The target is the pathogenicity locus protein of Methanoplanus sp. FWC-SCC4, or possibly one domain of it: MELTDIPGVGRTIAADLREAGYSSVSDLKGEVPEDIFFKINYLHRGNVHRSFLYVLRSAVYYADNIESRCLDPELLQWWKWMDG

The starting binder is a 126-residue nanobody: QVQLQESGGGLVQAGGSLTLSCAVSGLTFSDASMGWFRQAPGKEREFVAAINWSGGSTYYTDSVKGRFTISRDNAKNTVFLQMNSLKPEDTAVYYCAATDIDVEGGAELELAYSYWGQGTQVTVSS

Predicted starting complex, target first:
Amino acid sequence: MELTDIPGVGRTIAADLREAGYSSVSDLKGEVPEDIFFKINYLHRGNVHRSFLYVLRSAVYYADNIESRCLDPELLQWWKWMDG
Amino acid sequence: QVQLQESGGGLVQAGGSLTLSCAVSGLTFSDASMGWFRQAPGKEREFVAAINWSGGSTYYTDSVKGRFTISRDNAKNTVFLQMNSLKPEDTAVYYCAATDIDVEGGAELELAYSYWGQGTQVTVSS
Repeated sequence: MELTDIPGVGRTIAADLREAGYSSVSDLKGEVPEDIFFKINYLHRGNVHRSFLYVLRSAVYYADNIESRCLDPELLQWWKWMDG
Repeated sequence: QVQLQESGGGLVQAGGSLTLSCAVSGLTFSDASMGWFRQAPGKEREFVAAINWSGGSTYYTDSVKGRFTISRDNAKNTVFLQMNSLKPEDTAVYYCAATDIDVEGGAELELAYSYWGQGTQVTVSS
């Protein structure tokens, strides 16, 4: 499965993920979204918008749950993963 | 550094047309999704239209469907908003916005957009 199959993940976010060492959906399985965000934000010298973290949270959820097909459609909406 | 510059605003009579342009620099435009938002006096800024990175998906708020058309020219790093059949309630400052996030399923959300222009005034007189 391609990274761009993940809702909210376009070509730019997919390229950032590949640069950070995450080349496929399976590479995100079991990851901590905040650690991925920290790594990518470091690589971009602090220039990553906070909504990218929300996309990463939903992306890891997708990766963890796609094989079992136990996906909650609301949790594929990256804005549902805002801080709070 | 990313820069978005709107142009094409002005005064127009009801029923008229305007084309807004937004020139984009400092990012890979062909990978970015683009949106237009507007803010009328005394109101919250609201979503108008969005277009994904390829131009294959477009999104409109209900009040502009059939009258406004968003388009992009990746060779010129420019997004456009063609506004036809203008009404006094279309009077607002129009803002161009850009994001790296795939806007499918989230196009109307301001938090999806990382970069914003300074705005261009559109005034529709009756």

Residues are numbered sequentially along each chain, not by an antibody scheme. The site on the target combines a loop and helix spanning Gly8 to Ile13 with a largely aromatic surface around His49, Tyr54, Trp78 and Trp79. The binder's CDR1 and CDR2 meet target Arg11, and CDR3 covers the rest. All structures here are models, and every effect on binding is a computed estimate that no experiment has checked. Each variant is compared with its parent, the best design up to that point.

The CDR2 mutation Trp53→Phe comes out behind in the prediction. The parent's tryptophan lies against target Arg11, whereas the variant cannot be placed reliably on the target. A broad indole may offer arginine a better surface than the smaller phenyl ring does.

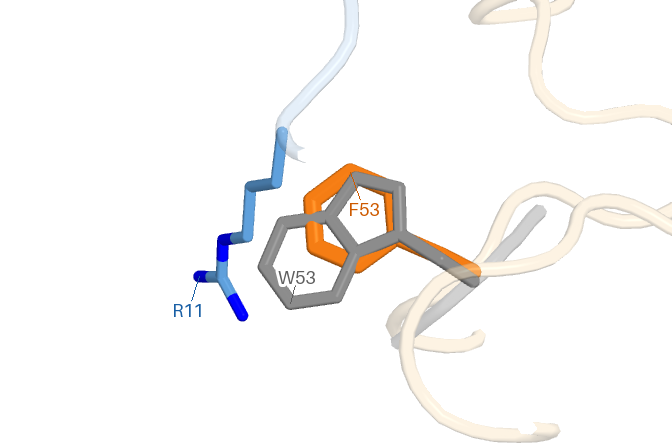
Trp53→Phe beside target Arg11, with the old side chain gray, the new one orange and the target blue. These views use one predicted model apiece and draw its polar contacts as dashes; the text follows the consensus of the predictions, so the two can differ.

Ile101→Val, in CDR3, also falls behind. Isoleucine sits among target Ile13, Ser51, Val55 and Trp78, bridging both parts of the site. The valine variant has no dependable binding geometry, but a side chain one carbon shorter would plausibly underfill this mostly nonpolar pocket.

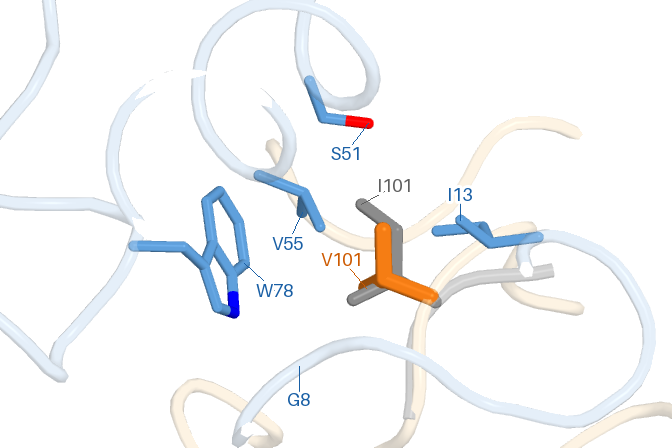
Ile101→Val with target Gly8, Ile13, Ser51, Val55 and Trp78.

Enlarging the same residue with Ile101→Tyr leaves the design behind the parent too. Again the modeled complex is uncertain. Taken with valine, the result suggests that the pocket suits the size and shape of isoleucine and poorly accommodates a rigid ring with a polar tip.

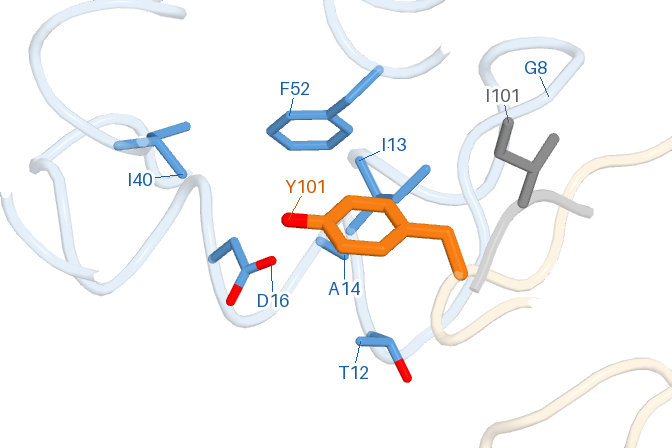
Ile101→Tyr laid onto the parent's pose, with target residues including Gly8, Thr12, Ile13 and Phe52.

Together, Ser30→Glu and Asp100→His come out ahead in the prediction. In CDR1, Ser30 only grazes target Arg11, while Glu30 forms a backbone hydrogen bond to it. In CDR3, histidine rests on target Thr12, as aspartate did. Extra negative charge near the arginine or a better fit against the threonine could be responsible, but the two are not separated. Both mutations carry forward.

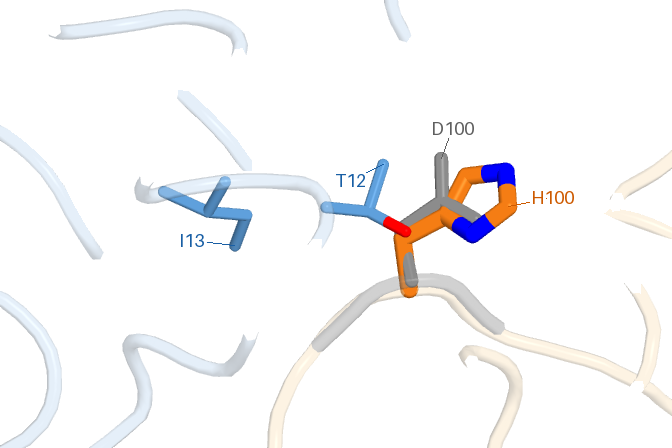
Asp100→His with target Thr12 and Ile13.

Leu111→Ile moves ahead of this new parent and is kept. The backbone hydrogen bond to target Ser51 and the packing against target Trp78 persist, while the side chain trades target Tyr54 for His49. Because the two residues are isomers, the predicted gain probably reflects shape, with isoleucine branching closer to the backbone.

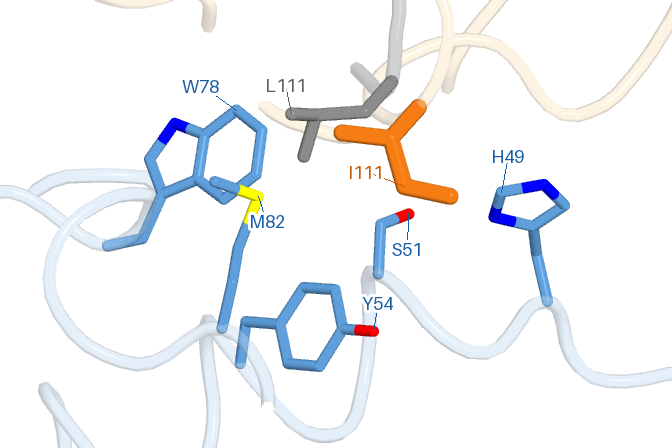
Leu111→Ile with target His49, Ser51, Tyr54, Trp78 and Met82.

The prediction puts the combination of Asp31→Ser, Trp53→Tyr and His100→Leu far behind. In the parent, Asp31 forms a salt bridge with target Arg11, Trp53 lies against the same arginine, and His100 meets target Thr12. No credible complex emerges for the variant. Disturbing the arginine's charged and aromatic partners at once is a likely cost, though the leucine may contribute.

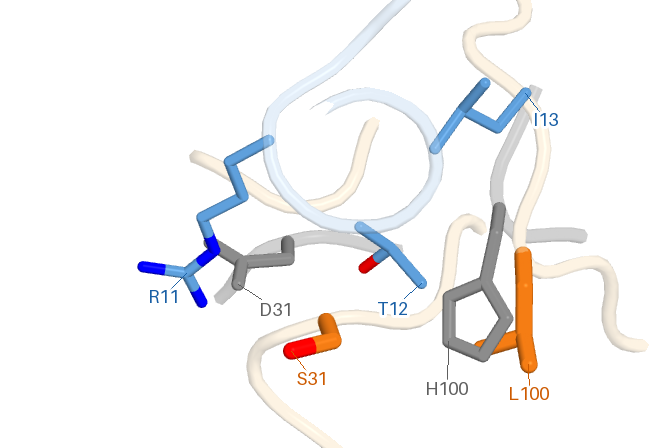
His100→Leu and Asp31→Ser with target Arg11, Thr12 and Ile13.

A variant carrying Gly105→Glu, Gly106→Val and Tyr113→Gln likewise lands far behind. The parent's Gly105 makes a backbone hydrogen bond to target Trp78, Gly106 brushes target Trp78 and Trp79, and Tyr113 lightly touches target His49. The variant's placement is unresolved. Glycine permits close approaches and unusual backbone angles, so adding side chains may distort this part of CDR3.

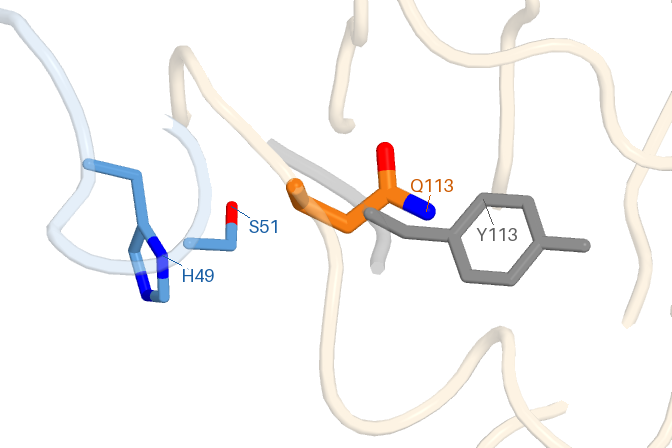
Tyr113→Gln with target His49 and Ser51.

On its own, Asp31→Ser comes out far behind in the prediction. The salt bridge to target Arg11 disappears, leaving serine in only faint contact with that residue and the neighboring Thr12. Binder Glu30 also loses its backbone hydrogen bond to the arginine. This isolated change suggests that the carboxylate both pairs with the positive charge and holds the adjacent CDR1 backbone in place.

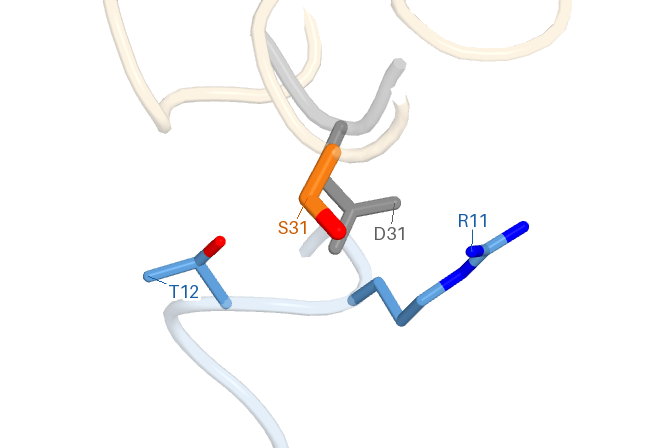
Asp31→Ser with target Arg11 and Thr12.

Gly105→Ala with Gly106→Asn trails the parent by a wide margin. The glycines normally lie beside the target's Trp78 and Trp79, and without them the model finds no convincing arrangement. Binder Tyr113 is intact here, so replacing the glycine pair is enough for a large loss. Even modest side chains seem hard to fit, although which position matters more is unknown.

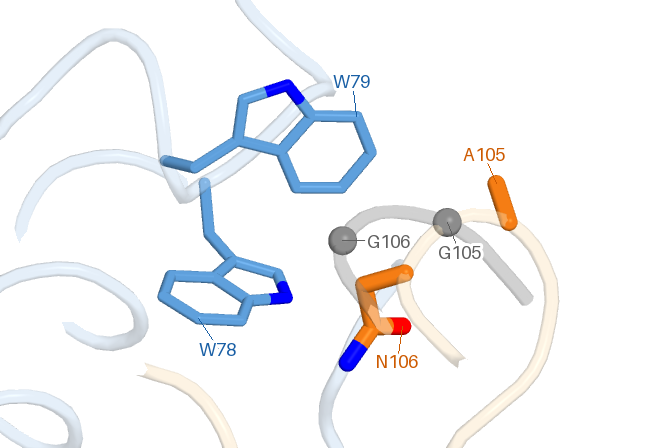
Gly105→Ala and Gly106→Asn with target Trp78 and Trp79.

With Asp102→Tyr and Ser114→Gln, the design comes out behind. Tyr102 still touches target Gly8 but lacks the aspartate's main-chain hydrogen bond to it. Gln114 stays against target His49 and adds a hydrogen bond to the backbone of target Asn47. Elsewhere, binder Trp53 shifts from target Arg11 to Gly10, and binder Leu109 gains target Met82, while the binder's Glu30 and Ile101 lose their respective links to target Arg11 and Gly8. The new contacts apparently fail to compensate for this rearrangement.

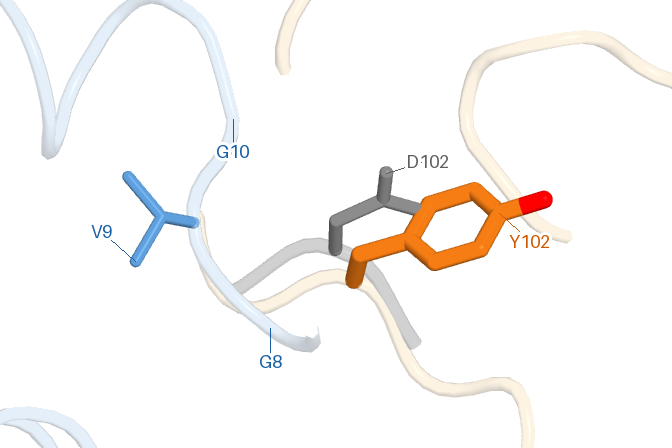
Asp102→Tyr with target Gly8, Val9 and Gly10.

Gly56→Ser, Val103→Thr and Ser114→His bring the design ahead in the prediction, and all three are retained. Binder positions 56 and 103 make no lasting contact with the target before or after, and His114 lies against target His49 as serine did. An imidazole might offer more packing surface, but the contacts do not explain the gain or assign it to one mutation.

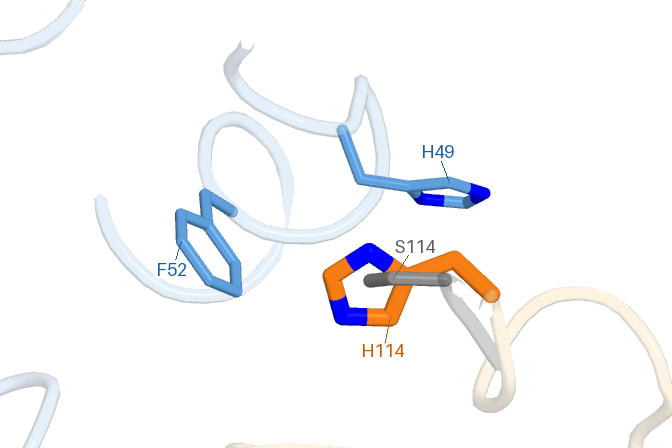
Ser114→His with target His49 and Phe52.

Combining Ile101→Val, Asp102→Gln and Ala112→Ser drops the design far behind the updated parent. There, Ile101 contacts target Gly8, Ser51, Val55 and Trp78, Asp102 bonds to the backbone of target Gly8, and Ala112 rests on target Trp78. The variant's contacts cannot be assigned with confidence. Valine is already unfavorable alone, and a polar hydroxyl against the tryptophan could add to the cost.

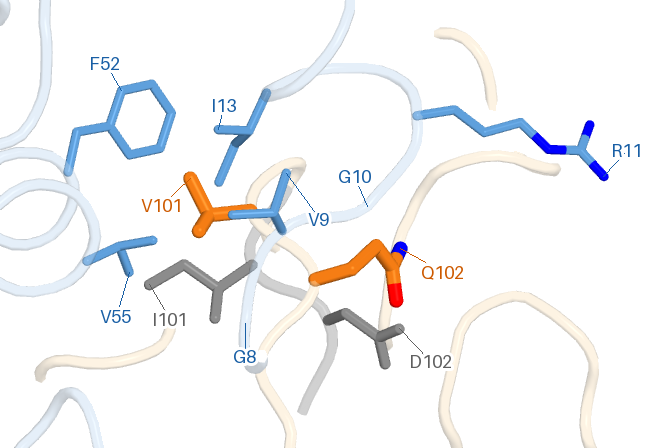
Ile101→Val and Asp102→Gln laid onto the parent's pose, with target residues including Gly8, Ile13 and Val55.

Trp53→Gly comes out behind in the prediction. Removing the side chain ends the packing against target Arg11, and glycine finds no stable contact in its place. As with phenylalanine, the loss is consistent with arginine favoring a large aromatic face.

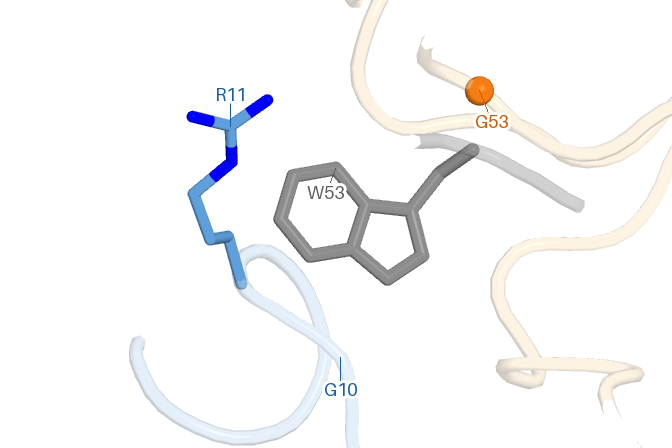
Trp53→Gly with target Gly10 and Arg11.

His100→Asp, Ile111→Val and His114→Asp together fall far behind. Asp100 still meets target Thr12. Val111 keeps target Trp78 but exchanges His49 for Tyr54 and Met82. Asp114 remains on target His49 and gains a hydrogen bond to target Ser51, and binder Tyr115 now reaches target His49 as well. These contacts do not account for so large a loss, though the cost of stripping water from two new carboxylates is one possibility.

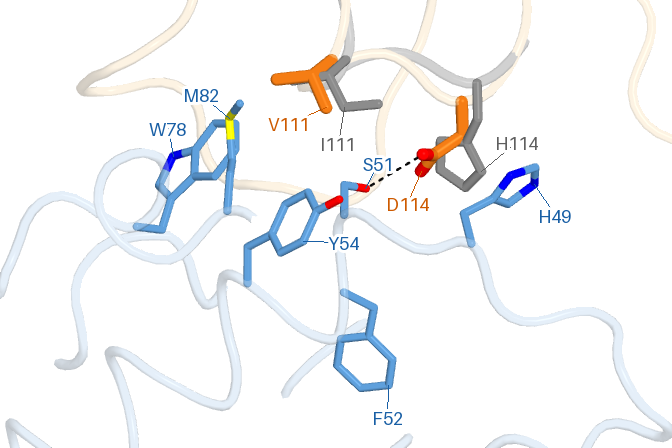
Ile111→Val and His114→Asp with target His49, Ser51, Phe52, Tyr54, Trp78 and Met82.

For Asp102→Ile, Gly105→Phe and Tyr113→Ser, the predicted result is also far behind the parent. The original residues supply, respectively, a backbone hydrogen bond to target Gly8, another to target Trp78, and a glancing contact with target His49. The variant has no well-defined bound position. Its loss matches those of the other Gly105 replacements, but none of them changes that glycine alone.

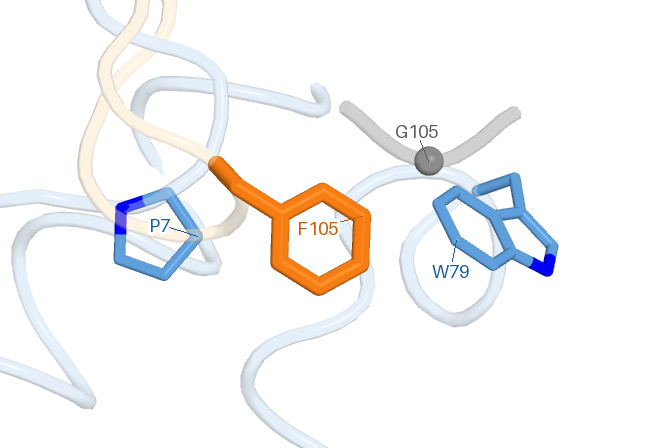
Gly105→Phe laid onto the parent's pose, with target Pro7 and Trp79.

Pairing Ile101→Tyr with Leu109→Gly sets the design far back in the prediction. Tyrosine again replaces the isoleucine in the nonpolar pocket, while glycine removes the side chain that lies on target Trp79. No trustworthy complex results. Tyrosine is unfavorable alone in the starting design, and losing the leucine's hydrophobic contact may compound the problem.

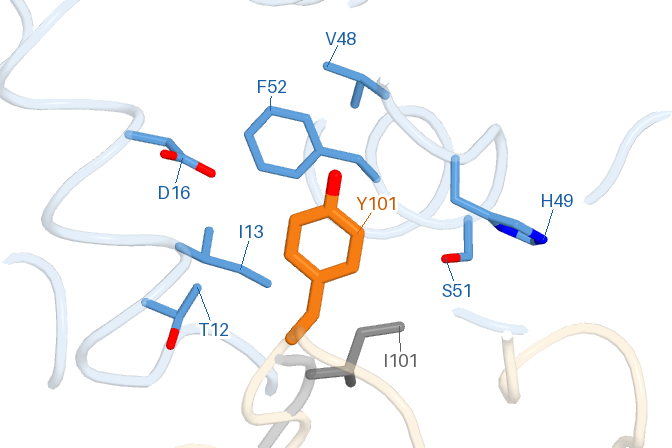
Ile101→Tyr with target residues including Ile13, His49, Ser51 and Phe52.

The single mutation Ala112→Ile comes out far behind. Alanine's methyl group sits against target Trp78, and the variant cannot be positioned with any certainty. Since both residues are nonpolar, crowding by the larger, branched side chain is the likeliest explanation.

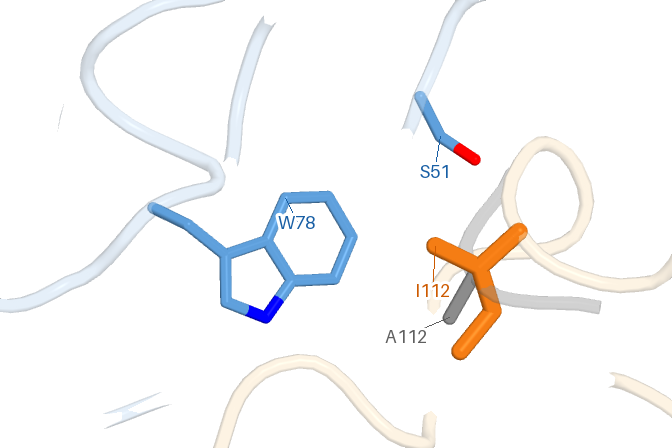
Ala112→Ile with target Ser51 and Trp78.

The best design overall carries Ser30→Glu, Gly56→Ser, Asp100→His, Val103→Thr, Leu111→Ile and Ser114→His. It comes out far ahead of the starting nanobody in the prediction, and its interface is modeled with moderate confidence.

Its sequence is: QVQLQESGGGLVQAGGSLTLSCAVSGLTFEDASMGWFRQAPGKEREFVAAINWSGSSTYYTDSVKGRFTISRDNAKNTVFLQMNSLKPEDTAVYYCAATHIDTEGGAELEIAYHYWGQGTQVTVSS

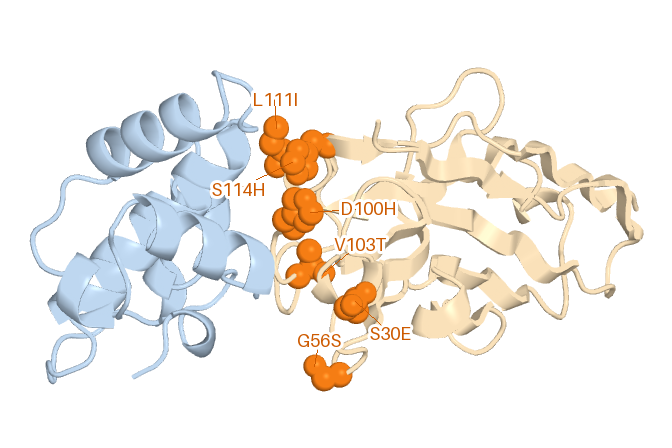
The whole final complex, with the target pale blue, the binder pale orange and the side chains that differ from the start as orange spheres.

The predictions favor a binder that meets target Arg11 with both a carboxylate and a large aromatic ring, supplied by Asp31 and Trp53. In CDR3, they favor isoleucine at 101 over either valine or tyrosine, with Asp102 maintaining its backbone bond to target Gly8. The target's Trp78 and Trp79 are best served by closely fitted nonpolar binder residues, namely Leu109, Ile111 and a small Ala112, alongside glycines at 105 and 106. Histidines at 100 and 114 appear to suit target Thr12 and His49, although their support comes only from combined mutations. The changes to avoid, by these estimates, are removing the charge at 31, shrinking the ring at 53, resizing 101, adding bulk at 112 and replacing the glycine pair.